Side-chain changes in a minibinder against phosphohistidine phosphatase SixA

The starting design is a helical minibinder of 89 residues, set against the phosphohistidine phosphatase SixA from Candidatus Altarchaeales. All structures and changes in binding described here come from computation, and none has been measured at the bench.

Target sequence: MEIYIVRHGEALERDIDELRELSEKGKKQAKKAGEKLKNLNVTVDEIFSSTLTRAIQTAKIIAKELRFEKEIKITGLLNPLANPDEILNHLNYIDKDKILLVGHQPFLGNLLQGFGIFDIEIKKGNLCRIEIKDRKCEKLI

Starting binder: MSLEEFERVVASLASRSQARTFRELARRYRREGLSTREALRRALDALAERYGDDDDFNVVIEFLQRYLERAGELAHLSFPEAIYEVLRQ

In silico complex, binder last:
């Protein structure tokens, strides 16, 4: 299993955090991540997003760049307050080769620690490929 | 709730560096004579000031602040149940 992680793009300031939408910069960041995957000829079997609007929008922009035709799976297991072990357990039950996760910091960093990967800085719009067997995070953007 | 118990909650949600900073501040405030609750509250305030421009971390810190304020009320719940109760508001 190959896992790609993306931290959502920059979001606008709004009263309700869960509903904060991507800024124009955030949309460009999401598009760049999608373009990078496309240029590397990466196809993904599933896209998972947190329930927060900024992550969903990031996932949708990437899905459009990849011409991903399946439904994006929106899950609270990628939310900022979630336990990373729960999404890991879920992924162990699916028979898929390439997975994209769209989420938040510090949650994504804590998820990587579960693979033995430490001290990775993930800025908004950053895209990483996770090599589980080698315990490596390759920063693609 | 003990200082160590709350430190574990922080460590479960924050980065390693953020959790370490929190722990150092909370323990310093305790040595300065603040009650456990006041030391934890001041350490969370300092974290909020330092990382307050990060919109993802703001979700974590605002939860932690509300959780601390309601810790006695929520003591009988599991942590997932406590998260649910804090977020209901």
């Amino acid at each position: 299993m190959e896992i790609y992680i993306v931290r959502h793009g920059e979001a606008l300031e709004r009263d309700i955090d869960e509903l904060r939408e991507l800024s124009e910069k955030g949309k460009k960041q999401a598009k760049k991540a999608g373009e990078k995957l496309k240029n590397l000829n990466v196809t993904v079997d599933e896209i998972f997003s947190s329930t927060l609007t900024r992550a969903i929008q990031t996932a949708k922009i990437i899905a459009k760049e990849l011409r991903f035709e399946k439904e994006i799976k929106i899950t609270g297991l990628l939310n900022p307050l979630a336990n990373p072990d729960e999404i890991l357990n879920h992924l162990n039950y699916i028979d898929k080769d390439k997975i994209l996760l769209v989420g938040h910091q510090p949650f994504l960093g804590n998820l990587l620690q579960g693979f033995g990967i430490f001290d990775i800085e993930i800025k908004k719009g950053n895209l990483c490929r996770i090599e589980i067997k080698d315990r490596k995070c390759e920063k693609l953007i | 709730m003990s200082l160590e118990e709350f430190e574990r909650v922080v460590a479960s949600l924050a980065s390693r560096s953020q959790a370490r900073t929190f722990r150092e501040l909370a323990r310093r405030y305790r040595r300065e004579g603040l009650s456990t609750r006041e030391a934890l509250r001041r350490a969370l305030d300092a974290l909020a000031e330092r990382y307050g421009d990060d919109d993802d971390f703001n979700v974590v810190i605002e939860f932690l602040q509300r959780y601390l304020e309601r810790a006695g009320e929520l003591a009988h719940l599991s942590f997932p149940e406590a998260i649910y109760e804090v977020l209901r508001q």

The binder sits with three consecutive aspartates against a basic part of the target. D54, in a loop, forms a salt bridge with target R7. D55, in helix 4, pairs with target R20 and K124. D56 pairs with target R7 and R54, and hydrogen bonds to H8, H104 and the backbone of Q105. Nearby, binder L13, F63, I83 and L87 gather around target L81, while V59 rests on target P80. Binder A14 makes a backbone hydrogen bond to target N110, and binder R16 lies against target F118. Each variant is compared with the reference, the best design so far, and substitutions always refer to the binder.

The first variant combines A14F, at the loop residue bonded to target N110, with D56E, among the target's arginines and histidines. The pair is predicted to be very harmful, and no reliable pose emerges. Glutamate keeps the charge but may overreach a closely fitted site, or the phenyl ring may crowd the loop.

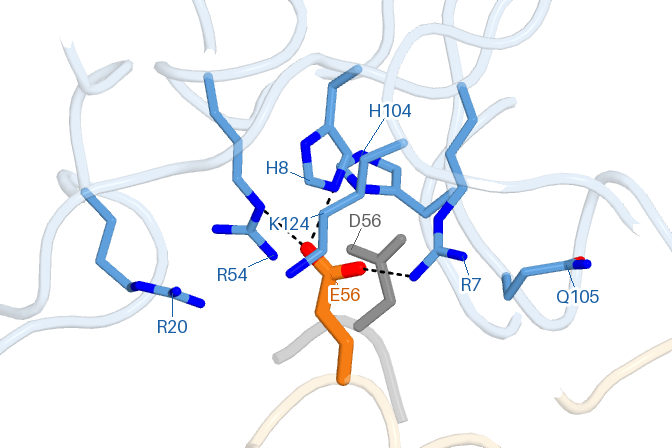
D56E with target R7, H8, R54 and H104; in the close-ups the old side chain is gray, the new one orange and the target blue. Dashes in these pictures mark polar contacts in a single prediction; only those that persist from model to model count as bonds in the text.

Next come L13D, replacing a helix 1 leucine that touches target L81, and D55E, lengthening the partner of target R20 and K124. This too is predicted to be strongly harmful, leaving the binder's placement uncertain. A carboxylate beside a leucine is the likelier problem, since the change at 55 is conservative.

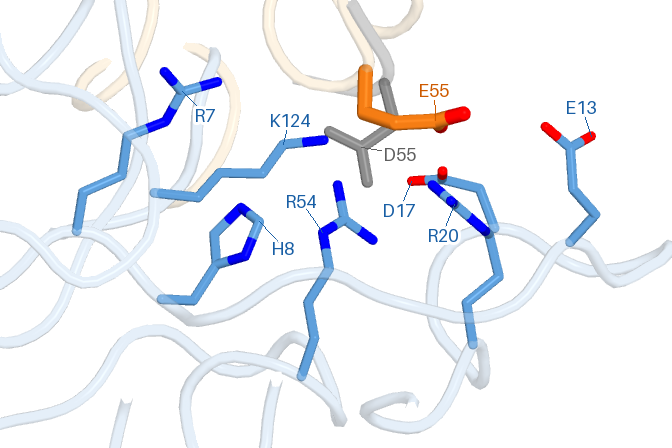
D55E near target R20, R54 and K124, with the variant laid onto the earlier pose.

Q18M alters a helix 2 residue that grazes target P106, D56S shortens the aspartate bridging target R7 and R54, and L87D replaces a helix 5 contact with target L81. Together they are predicted to do great harm, with no dependable pose. Serine cannot form salt bridges and aspartate suits a nonpolar cluster poorly, so either could be responsible.

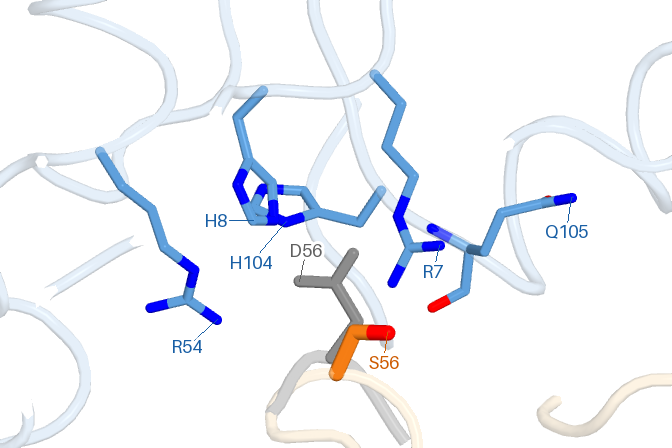
D56S near target R7, H8, R54 and H104, superposed on the earlier pose.

D55E returns, again at the contact with target R20 and K124, now with I83M, in helix 5 against target L81. The combination is predicted to be helpful and becomes the reference. E55 keeps the K124 salt bridge and lies along target R20 and R54, though it no longer pairs with R20. M83 keeps the L81 contact, and binder V59 now touches L81 too. Longer reach or more adaptable packing could explain the gain. That E55 is tolerated here also points to L13D as the earlier liability.

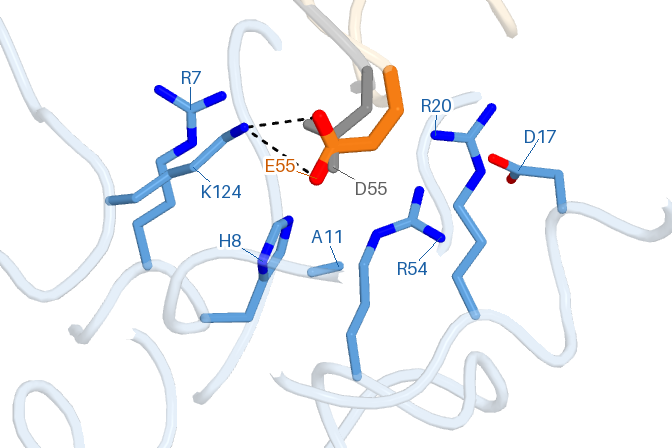
D55E with target R20, R54 and K124.

From this reference, E55D shortens the partner of target K124, while V59S and F63E change the helix 4 residues covering target P80 and L81. The variant is predicted to be severely harmful and has no trustworthy pose. Aspartate at 55 was compatible with the starting pose, so the probable cause is the polar pair facing nonpolar surface.

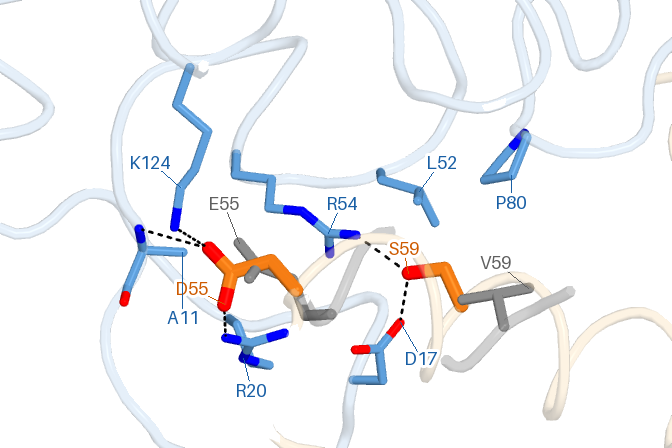
E55D and V59S with target R20, R54, P80 and K124.

E55A trims the side chain reaching target K124, and D56E extends the one held by target R7 and R54. Considerable harm is predicted, with no settled arrangement of the chains. One carboxylate is gone and the other probably displaced, although D56E has not been tested apart from other substitutions.

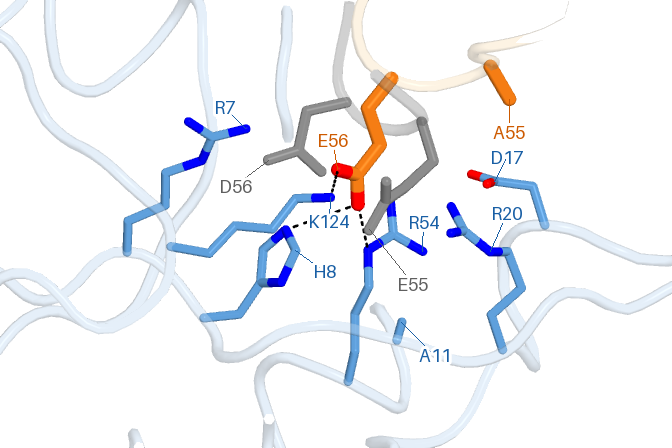
D56E and E55A among target R7, H8, R20, R54 and K124.

Another variant pairs A14G, at the backbone contact with target N110, with E55L, beside target R20, R54 and K124. It is predicted to be highly harmful, and the binder finds no convincing position. Leucine offers these basic residues no countercharge, and glycine may loosen the loop even though it can make the same backbone bond.

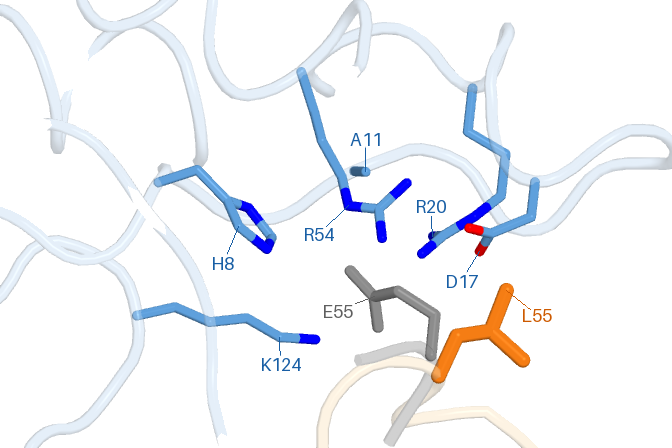
E55L with target R20, R54 and K124.

L13G removes a side chain touching target L81, and R16I replaces a helix 2 arginine that, in this reference, lies on target Q113 and pairs with D119. The two are predicted to be very harmful, with the pose unresolved. Glycine would leave a gap and could weaken helix 1, while isoleucine gives up the salt bridge.

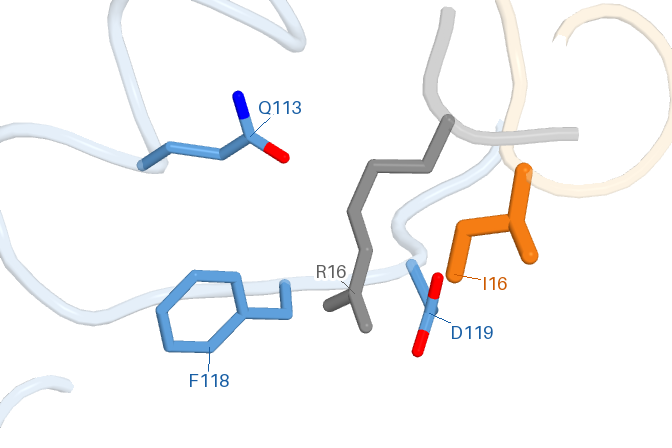
R16I near target Q113, F118 and D119, shown on the earlier pose.

E55F and L87F put aromatic rings in place of the partner of target K124 and a leucine against target L81. The change is predicted to be markedly harmful. The binder adopts a different pose, with F55 against target E13 and R20, and F87 still on L81. The new packing apparently fails to compensate for the lost salt bridge, though the extra bulk at 87 may also matter.

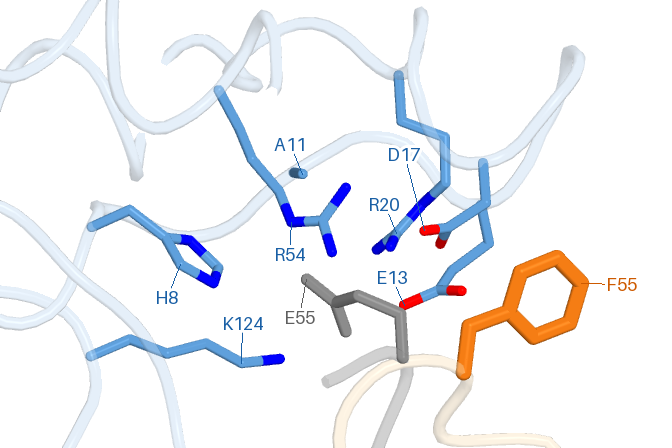
E55F with target E13, R20, R54 and K124.

R16M changes the arginine at target Q113 and D119, and F57N changes a helix 4 residue in light contact with target Q105 and P106. This pairing is predicted to be very harmful and yields no credible pose. The slight contacts of F57 explain little; losing the arginine's charge, or the ring's support within the binder, may contribute.

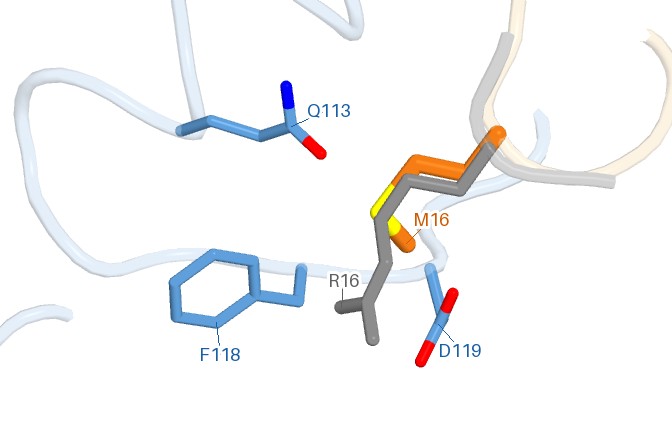
R16M near target Q113, F118 and D119, overlaid on the earlier pose.

A11T falls at a helix 1 position without a lasting target contact, while M83Y and L87Y replace two side chains on target L81. The trio is predicted to be strongly harmful, and its placement is unreliable. Two bulky rings with polar hydroxyls, one helical turn apart, may overfill the space around that leucine.

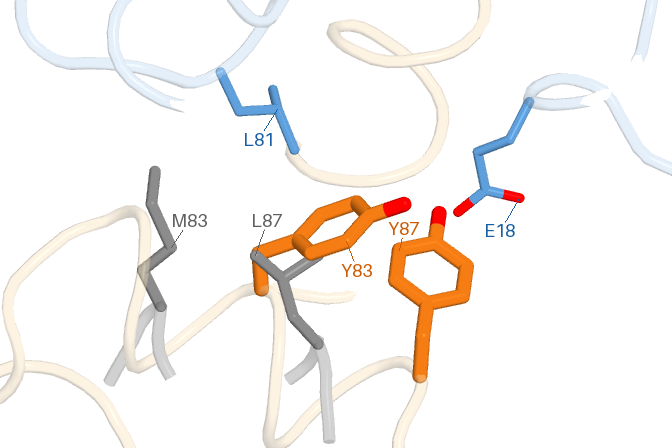
M83Y and L87Y near target E18 and L81, placed on the earlier pose.

R16P replaces the partner of target Q113 and D119, and M83V and L87R alter the same two contacts with target L81. The variant is predicted to be harmful, though less so than the other losses so far. P16 still touches Q113 but has no salt bridge, V83 only brushes L81, and R87 still lies against it. Arginine's aliphatic stem may partly stand in for leucine, while valine seems too short. The pose can evidently survive without R16.

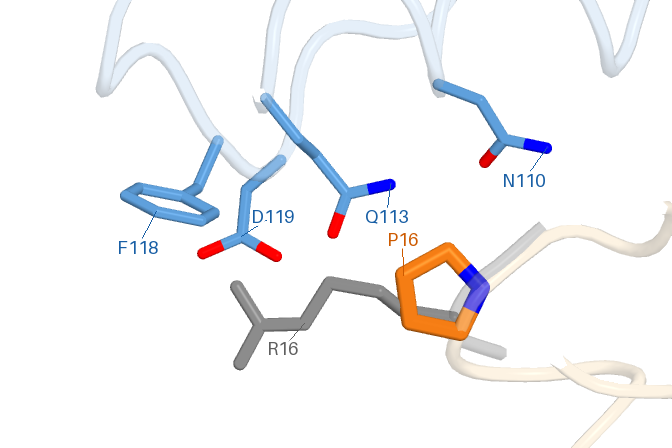
R16P with target N110, Q113, F118 and D119.

F63M, M83N and L87M change three of the side chains surrounding target L81. The set is predicted to be severely harmful, with no well-defined complex. Losing the ring and introducing a short polar amide plausibly breaks up the cluster, but the individual effects cannot be separated.

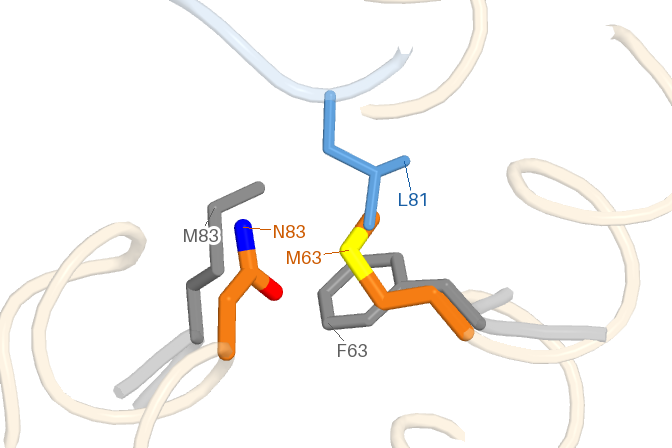
F63M and M83N around target L81, with the variant set onto the earlier pose.

Q18M, at the marginal contact with target P106, now comes with D53E, in a loop with no consistent target contact, and V59I, over target P80 and L81. These are predicted to be helpful, and all three pass into the new reference. I59 keeps both contacts and also reaches target D17, whereas M18 and E53 make no steady contact. E55 gains a salt bridge to target R54, F57 settles onto target Q105, and L13 adds a backbone hydrogen bond to target N110, while D56 loses its bond to the Q105 backbone. Better filling by isoleucine is an attractive explanation, but indirect effects of the other two remain possible.

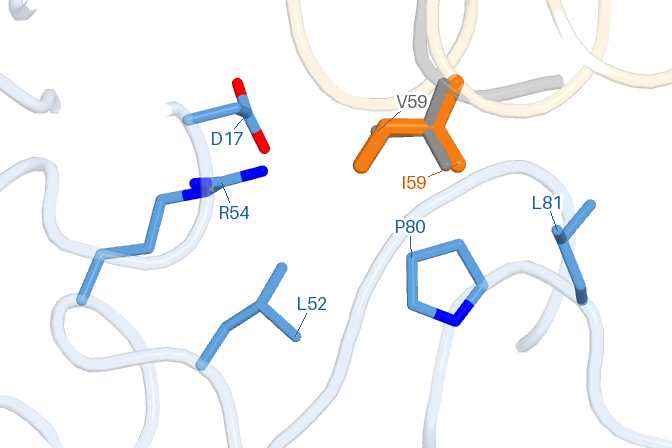
V59I with target D17, L52, P80 and L81.

L13M and M83W alter two contacts with target L81, and E55Q changes the glutamate now paired with target R54 and K124. The result is predicted to be very harmful, without a dependable pose. Glutamine has nearly the same shape but forms neither salt bridge, and tryptophan may be too large for the cluster.

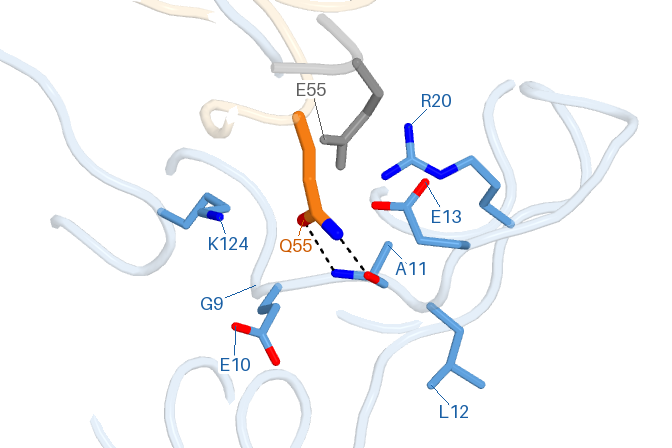
E55Q with target A11, E13, R20 and K124.

F57M replaces the ring on target Q105 and P106, I59L the side chain on target D17, P80 and L81, and L87M another contact with L81. Though all stay hydrophobic, the substitutions are predicted to be harmful. M57 only skims its partners and L59 loses D17. M87 still touches L81, but M83 no longer does. Shape, as well as hydrophobicity, seems to matter here.

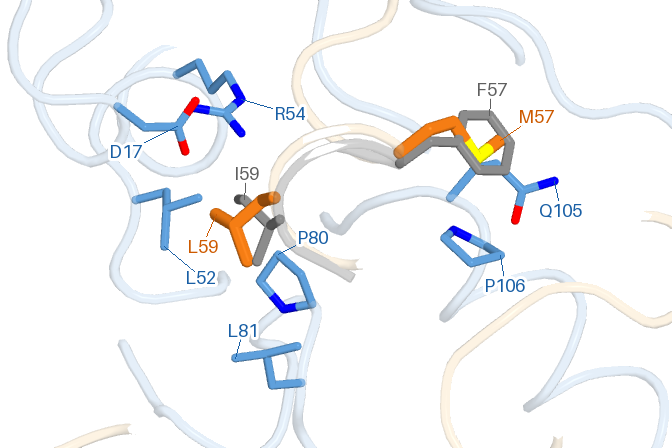
I59L and F57M with target D17, P80, L81, Q105 and P106.

L13A and R16A shorten side chains lying on target L81 and on target Q113 and F118, respectively, and L87F enlarges another neighbour of L81. This variant is predicted to be highly harmful, and no clear pose is found. The alanines probably remove too much packing, and the ring may fit poorly.

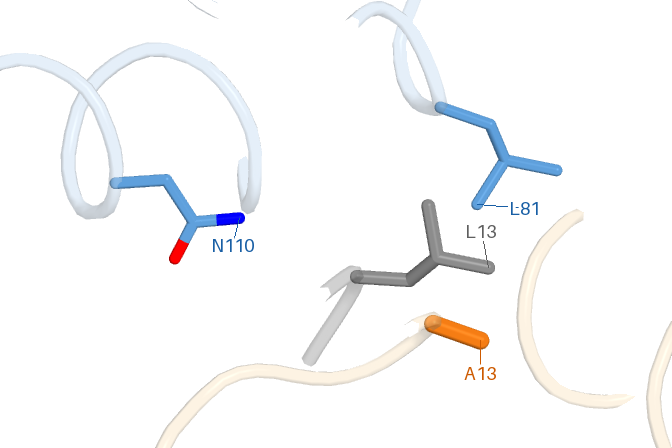
L13A with target L81 and N110.

The best design overall therefore carries Q18M, D53E, D55E, V59I and I83M. It is predicted to bind far better than the start, with a confidently modelled interface.

Final binder: MSLEEFERVVASLASRSMARTFRELARRYRREGLSTREALRRALDALAERYGEDEDFNIVIEFLQRYLERAGELAHLSFPEAMYEVLRQ

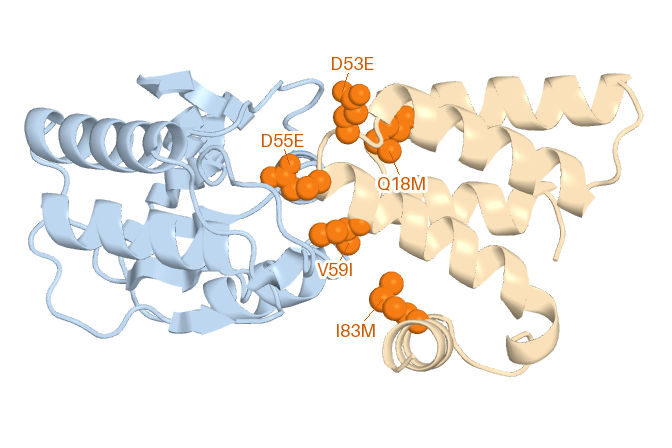
The final complex, with the target pale blue, the binder pale orange and the side chains that differ from the start as orange spheres.

The predictions favor a binder that brings carboxylates to the target's basic site and fitted hydrophobic side chains to the surface beside it. On the acidic side, that means D54 for target R7, E55 for target R54 and K124, and D56 for target R7, R54, H8 and H104. Every variant that neutralizes 55 or changes 56 fares much worse.

Around target L81, the favored set is L13, I59, F63, M83 and L87, with I59 also covering target P80 and D17. Binder F57 and V60 cover target P106, the backbone at 13 and 14 bonds to target N110, and R16 lies along target Q113 and F118. The predictions argue against acidic or small polar residues in the L81 cluster, against truncating L13, and against large aromatics at 83 or 87. Since every variant changes several residues at once, these preferences are firmer as a pattern than at any single position.